# Tuning an antibody against a bacterial monooxygenase

The surface covered by this antibody is mostly helical, with a stretch of strand and some loop alongside, and it mixes charged side chains with hydrophobic ones. It belongs to an antibiotic biosynthesis monooxygenase from Erythrobacteraceae, and the sequence used may be just one domain of the protein.

Target sequence: MIVVIGSFRIPPSMVDVMRPVMEAMMNGSRAEEGCIEYTYALDAFDPGLVRVIEKWRDKQALEAHLRTVHIAEWRAQCSALAVSDRELTGYETKDDGFHF

Starting antibody Fv: VH: EVQLVESGGGLVQPGGSLRLSCAASGFTISQIAMHWVRQAPGKGLEWVAYIFLLIDSTSYADSVKGRFTISADTSKNTAYLQMNSLRAEDTAVYYCARDDMYETLAFDYWGQGTLVTVSS VL: DIQMTQSPSSLSASVGDRVTITCRASQSINVFLAWYQQKPGKAPKLLIYSASRLYSGVPSRFSGSRSGTDFTLTISSLQPEDFATYYCQQSGSPPETFGQGTKVEIK

Structure prediction before any mutation:
């Protein structure tokens, strides 16, 4: 399993404009066969900071994700709406983890 | 400033081997995809191989599978193309190119190219 | 593998002319098509990505469009520096593949 964790910034004044764009990206990604989780979450205390959590079945699923129409549309909107400071880190896990 | 510099081209006999290098500066190769693209004299562009270290992904054109190996050394910020069992049809200028998979999914920076001549 | 059929193979045009070059993909590649310009003895340069997005620093006389699997590069008013060979390239389905190129000659 591949886990991706990170963040990006939206100008705080643009969050409401970006909300439907983020929803479209999440819905498109969640419909992909190899997607286990795809979430954008607003940080509770840092206006305009968005936390990113993704889970992919394998590396092939993540690579296929990079070639989707919804990611191309997302990239275009990010450029137009001044999304910045994108930092993502990928981890390859040995199993599905453990439950608390 | 982003730069890519190829080296290691030259004249080689059929069945011989060469190792091409692509030294990168202005970015870290471990975070993006690196490609090799070749151009035979007077011909068009042909994609050869790519490496995306972030997800440990490699791929090759059918014409080079089993003969060519793409690799990278992150400590030197350099990609390599090991070419074995060379044939006359491998004669070309070899370019390395950066693929910004996060913005363009296209080759936004190219090296100057290095000439490989396979002479029978 | 996805074949990219590029046409024409060459054309001659005058400065100020509108020039169009087409590529057809053998299968769907969504929007994942790039256009490159290459001058003799030089590496290619990116012009257009994602079928219609203008790369930074590229003059606005260049534009790209898509209709299904048909892609078009347009130069709205040809300039002397646009004398070059142009290539399309798909990145929607590995292996990446190029069209055979279009040589644009100024007459």

Residues are numbered sequentially along each chain, without an antibody numbering scheme. Every structure and outcome here is a computed prediction, untested by experiment.

In the starting model, heavy-chain loops lay against the target's K59, E63, L66, R67 and R75, while light-chain loops met R67, T68, V69, A72 and A76. This design was the first lead, and each step was compared with the current lead.

## Step 1: Heavy-chain F52L

Substituting F to L at heavy-chain position 52, in CDR-H2, was predicted to be affinity-neutral. The phenylalanine had rested against the target's L66, which the smaller leucine only grazed, and the salt bridge from heavy-chain D56 to target K59 disappeared. Neither loss seemed to cost much. The lead was unchanged.

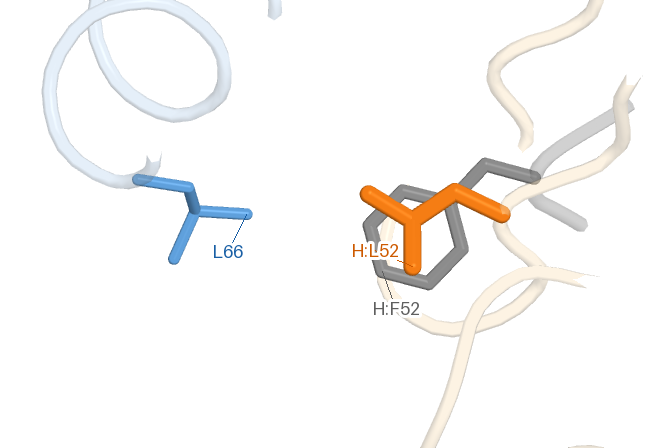
Heavy-chain F52L beside target L66, with the old side chain in gray, the new one in orange and the target in blue. Only one of the repeated predictions is pictured each time, with dashes for its possible hydrogen bonds; the discussion ignores those that don't recur across predictions.

## Step 2: Light-chain F32Q and S91D

With F to Q at light-chain position 32 and S to D at position 91, the interface was predicted to bind worse. F32, in CDR-L1, had covered the target's R67, T68 and A72, while the backbone of S91, in CDR-L3, hydrogen-bonded to R67. The variant could not be placed reliably. Losing a broad aromatic face or introducing a charge could each have been responsible, and neither substitution was kept.

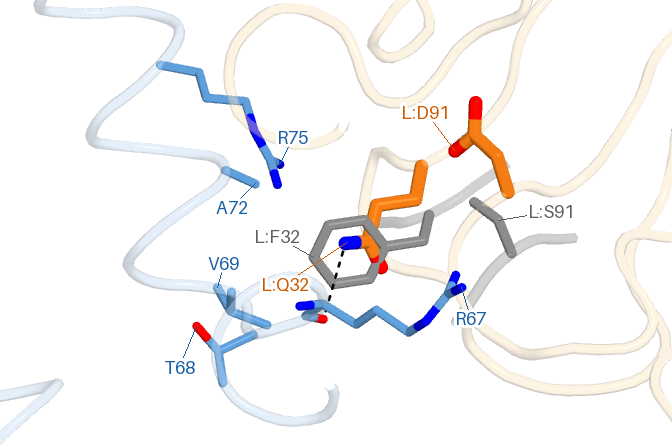
Light-chain F32Q and S91D with target R67, T68, V69, A72 and R75.

## Step 3: Heavy-chain S57Y

In the model, S to Y at heavy-chain position 57 left the antibody far better at binding. The CDR-H2 serine had hydrogen-bonded to target E63, whereas tyrosine lay against both K59 and E63. Long charged side chains have hydrocarbon stems, which probably suited the ring.

Heavy-chain L54 also reached target L88 and T89, and heavy-chain Q31 hydrogen-bonded to the L88 backbone, extending the interface onto the strand. Heavy-chain I55 lost touch with E63 and D56 lost its salt bridge to K59. This became the current lead.

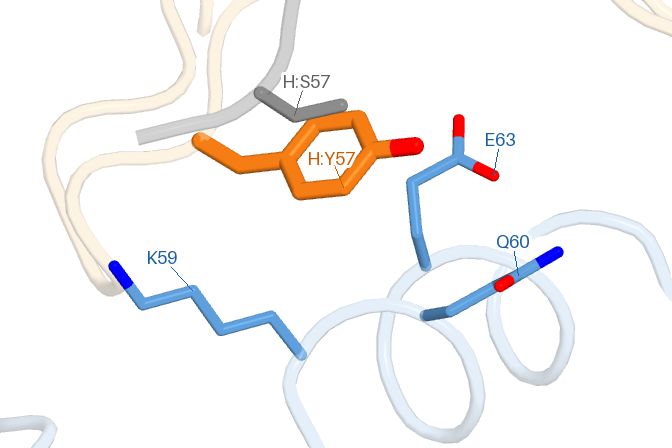
Heavy-chain S57Y with target K59, Q60 and E63.

## Step 4: Heavy-chain E103V

E to V at heavy-chain position 103, in CDR-H3, enhanced predicted affinity. The glutamate had formed a salt bridge with target R86, yet valine merely brushed R75 and R86, and heavy-chain L105 eased away from target R67. These contacts did not explain the gain, though a salt bridge does not always repay the cost of taking charges out of water. V103 joined Y57 in the lead.

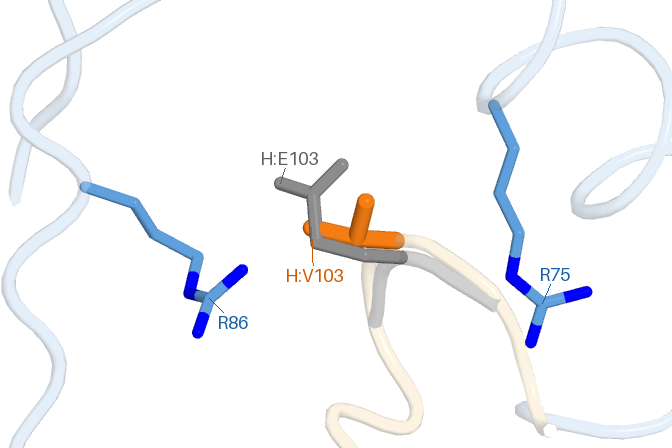
Heavy-chain E103V with target R75 and R86.

## Step 5: Heavy-chain L105Y and light-chain G92A

Combining L to Y at heavy-chain position 105 with G to A at light-chain position 92 gave an interface predicted to bind far worse. L105, in CDR-H3, had sat at the fringe of target L66, R67 and R75, and G92, in CDR-L3, had skimmed R67. No dependable arrangement emerged for the variant. Both substitutions added bulk near R67, so crowding was one possible cause. The pair was dropped.

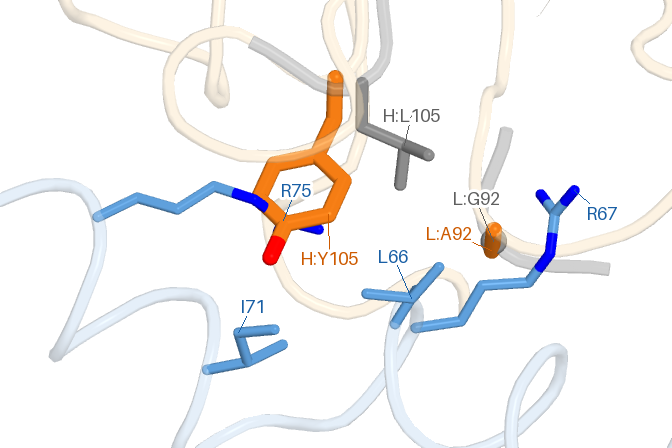
Heavy-chain L105Y and light-chain G92A, overlaid on the lead's pose, with target L66, R67, I71 and R75.

## Step 6: Heavy-chain Y102G and L105V

Y to G at heavy-chain position 102, together with L to V at position 105, appeared to leave the modelled antibody much worse at binding. Y102 had spanned target L66, R86 and L88, linking helix to strand, while L105 made only glancing contact. The variant's placement was uncertain. Removing the ring and loosening CDR-H3 with glycine seemed the likelier cause, but neither substitution was tested alone. The lead stood.

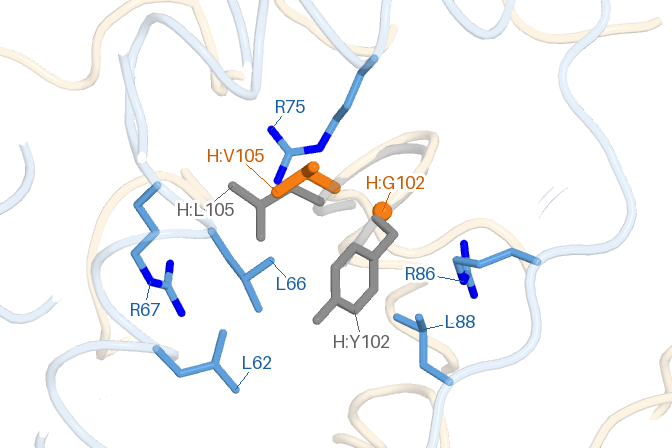
Heavy-chain Y102G and L105V, overlaid on the lead's pose, with target residues including L66, R67, R86 and L88.

## Step 7: Heavy-chain F52W

F to W at heavy-chain position 52 was an affinity-neutral change in the prediction. The larger ring kept its contact with target L66 and added L62 and E63. Meanwhile, heavy-chain Q31 stopped leaning on target L88, and heavy-chain D100 lost its salt bridge to R86. Gains on the helix may have been offset by those losses. F52 stayed.

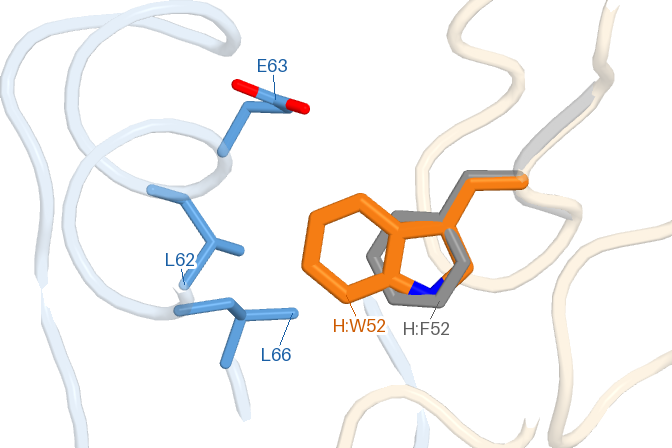
Heavy-chain F52W with target L62, E63 and L66.

## Step 8: Light-chain G92L

With G to L at light-chain position 92, the interface was expected to bind no differently. Leucine, like glycine, hardly reached target R67. Heavy-chain Y50 gained a hydrogen bond to R67 and L105 settled against it, while light-chain R53 lost a hydrogen bond to target S79. The lead kept glycine, but the room for leucine suggested that the tyrosine had been the greater problem in step 5.

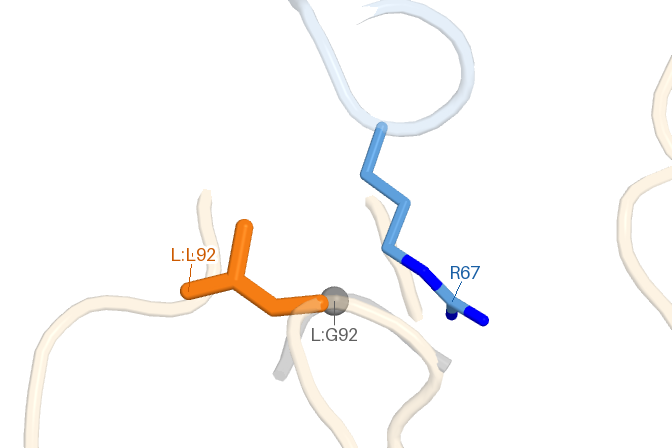
Light-chain G92L beside target R67.

## Step 9: Light-chain S91W and E96D

S to W at light-chain position 91 and E to D at position 96 left the antibody far worse at binding in the model. Both CDR-L3 residues had held target R67, S91 through its backbone and E96 through a salt bridge. The variant had no trustworthy binding geometry. Tryptophan may have crowded the arginine, or the shorter aspartate may have fallen short of it. Neither was carried forward.

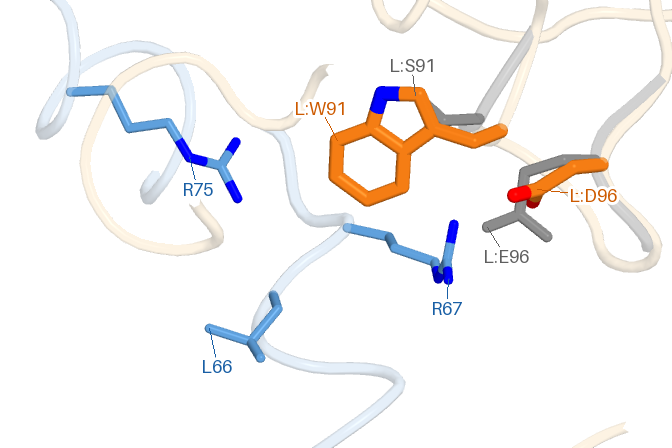
Light-chain S91W and E96D, overlaid on the lead's pose, with target L66, R67 and R75.

## Step 10: Heavy-chain I55E and light-chain P94Y

Pairing I to E at heavy-chain position 55 with P to Y at light-chain position 94 sharply reduced predicted affinity. I55, in CDR-H2, had nestled against target K59 and L62, with a backbone hydrogen bond to K59. P94, in CDR-L3, had lain against R67. The model could not settle on a placement. Glutamate might complement the lysine but would be a poor neighbor for L62, and tyrosine might not fit beside R67. The lead was retained.

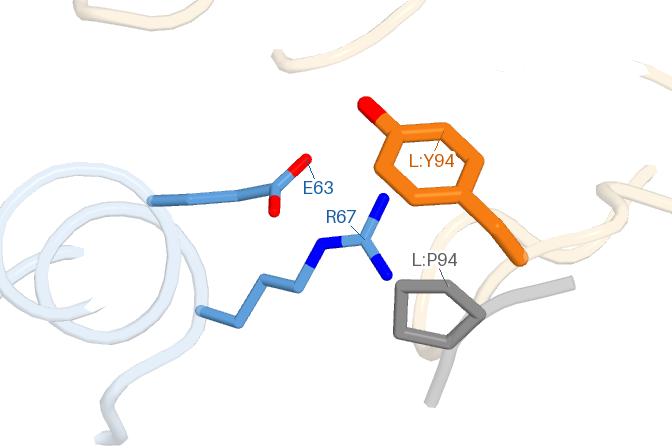
Light-chain P94Y with target E63 and R67.

## Step 11: Heavy-chain F52Y

For Y in place of F at heavy-chain position 52, the interface was predicted to bind worse. The ring still met target L66. Heavy-chain L54 and Y102 picked up target V4 and I71, respectively, while light-chain R53 lost its hydrogen bond to S79. Since leucine and tryptophan had both been tolerated, size was an unlikely explanation; the hydroxyl may have been ill suited to this hydrophobic spot. F52 remained.

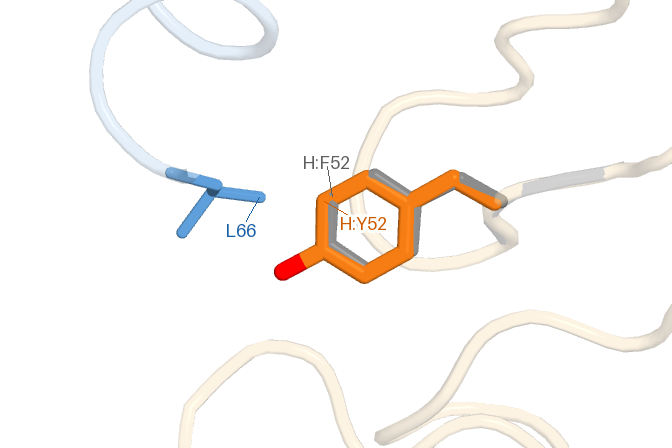
Heavy-chain F52Y beside target L66.

## Step 12: Heavy-chain L105K

In the model, L to K at heavy-chain position 105 left the antibody worse at binding. Lysine made fuller contact with target R67 and R75 than leucine had, but brought a positive charge close to R67, where repulsion probably outweighed the closer fit. Heavy-chain Q31 also slipped off target E87 and L88, and the salt bridge from heavy-chain D100 to R86 broke. The lead kept leucine.

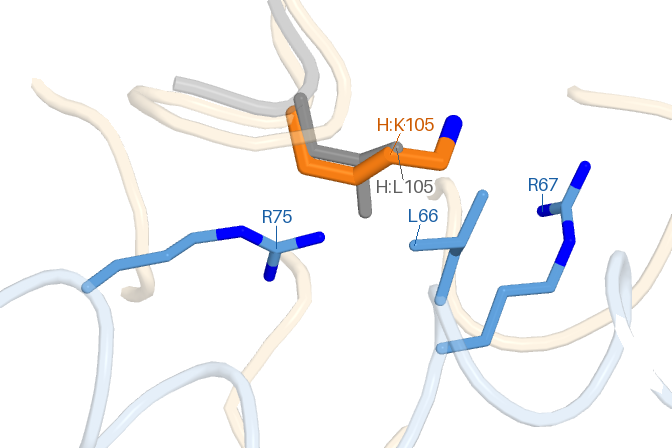
Heavy-chain L105K with target L66, R67 and R75.

## Step 13: Heavy-chain D56N and light-chain P94L

D to N at heavy-chain position 56, with P to L at light-chain position 94, enhanced computed affinity. D56 had made a backbone hydrogen bond to target K59, which asparagine scarcely contacted. Leucine preserved proline's contact with target R67, and heavy-chain L105 closed in on that arginine too, while light-chain R53 lost its bond to S79. A snugger hydrophobic surround for the stem of R67 may have helped, but neither substitution could be credited alone. Both entered the lead.

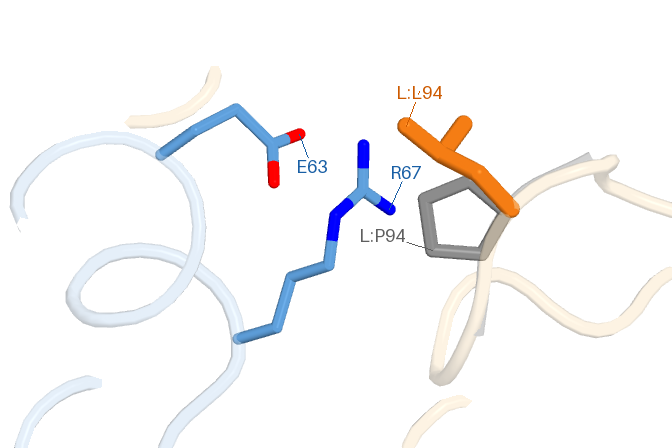
Light-chain P94L with target E63 and R67.

## Step 14: Light-chain V31P and G92L

With V to P at light-chain position 31 and G to L at position 92, predicted binding was about the same. Proline, in CDR-L1, sat more firmly on target A72 than valine had, and L92 again only skimmed R67. Contact with target V69 passed from light-chain N30 to F32, and heavy-chain Q31 lost its hydrogen bond to the R86 backbone. This looked like an even trade, and the lead did not change.

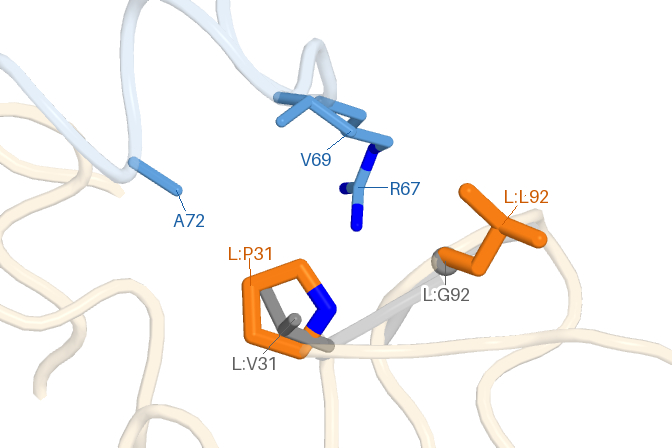
Light-chain V31P and G92L with target R67, V69 and A72.

## Step 15: Heavy-chain F52W

Tried on the updated lead, F to W at heavy-chain position 52 left the modelled antibody no better or worse at binding. Tryptophan again added target L62 and E63 to L66, and heavy-chain Y102 reached I71. However, heavy-chain Q31 lost contacts with target R86, E87 and L88. As before, more helix contact seemed to come at the strand's expense, and F52 stayed.

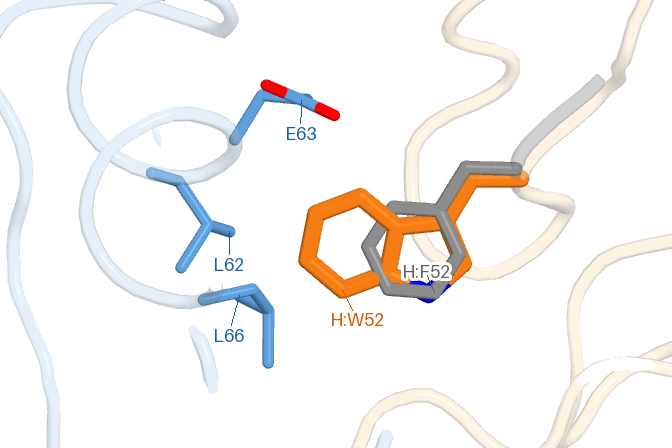
Heavy-chain F52W with target L62, E63 and L66.

## Step 16: Heavy-chain L53G

L to G at heavy-chain position 53 was predicted to be affinity-neutral. Although its CDR-H2 neighbors engaged the target, neither leucine nor glycine made lasting contact, so the side chain probably contributed little. The substitution was not adopted.

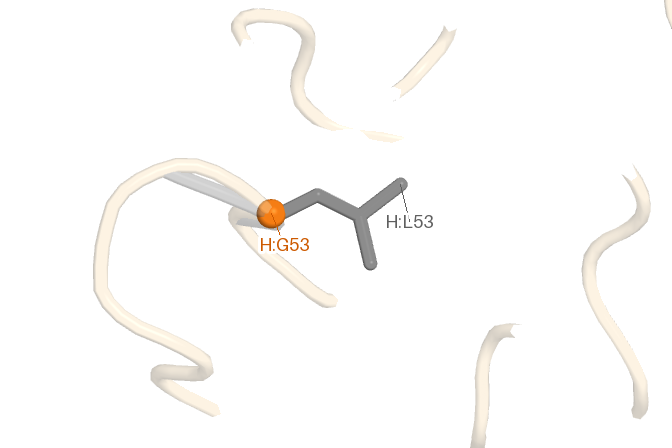
Heavy-chain L53G, with no target residue near enough to draw.

## Step 17: Light-chain S93A

With S to A at light-chain position 93, the interface was expected to bind no differently. The CDR-L3 serine had no consistent target partner, and alanine made only marginal contact with R67, suggesting that the hydroxyl was dispensable. The lead kept serine.

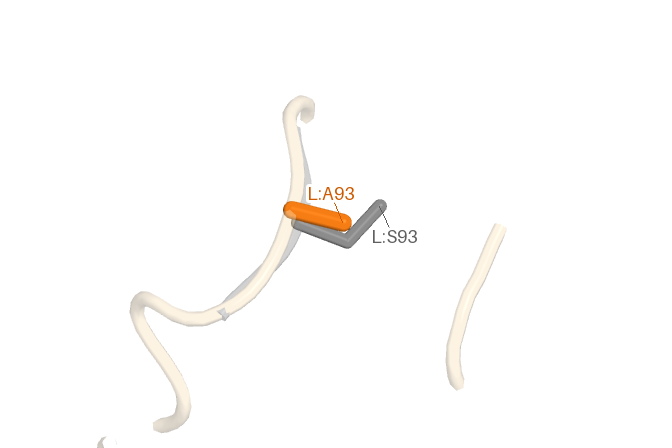
Light-chain S93A, with no target residue near enough to draw.

## What this target wants from a binder

The best design was the lead from step 13, carrying heavy-chain D56N, S57Y and E103V and light-chain P94L. It was predicted to bind far better than the start, with a confidently modelled interface.

Final antibody Fv: VH: EVQLVESGGGLVQPGGSLRLSCAASGFTISQIAMHWVRQAPGKGLEWVAYIFLLINYTSYADSVKGRFTISADTSKNTAYLQMNSLRAEDTAVYYCARDDMYVTLAFDYWGQGTLVTVSS VL: DIQMTQSPSSLSASVGDRVTITCRASQSINVFLAWYQQKPGKAPKLLIYSASRLYSGVPSRFSGSRSGTDFTLTISSLQPEDFATYYCQQSGSLPETFGQGTKVEIK

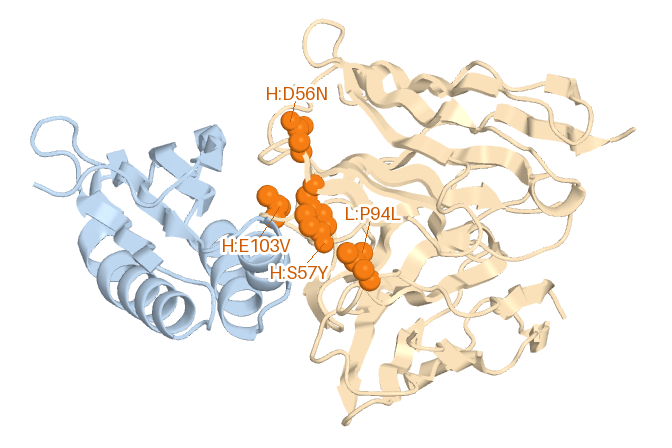
The final complex, with the target in pale blue, the antibody in pale orange and side chains that differ from the start as orange spheres.

The predictions favor enclosing the target's R67 with an acidic partner at light-chain E96, a backbone hydrogen bond from light-chain S91, and nonpolar side chains at light-chain F32 and L94 and heavy-chain L105.

Along the helix, they favor an aromatic heavy-chain Y57 over target K59, Q60 and E63, the clearest single gain. Heavy-chain Y50 hydrogen-bonds to E63, hydrophobic I55 meets L62, and F52, M101 and Y102 gather around L66, with the M101 backbone also bonding to R75. Around target R86 to G90, the favored design uses heavy-chain Q31 for backbone hydrogen bonds, L54 and Y102 for packing, and D100 for a salt bridge to R86, while valine is preferred to glutamate at heavy-chain 103.

The predictions argue against a positive charge at heavy-chain 105 and tyrosine at heavy-chain 52. Paired substitutions that altered heavy-chain I55 or Y102, or light-chain F32, S91 or E96, also fared poorly, as did the pair that put tyrosine at heavy-chain 105, although individual blame remains uncertain. Throughout, extra contacts alone were no guarantee of better predicted binding.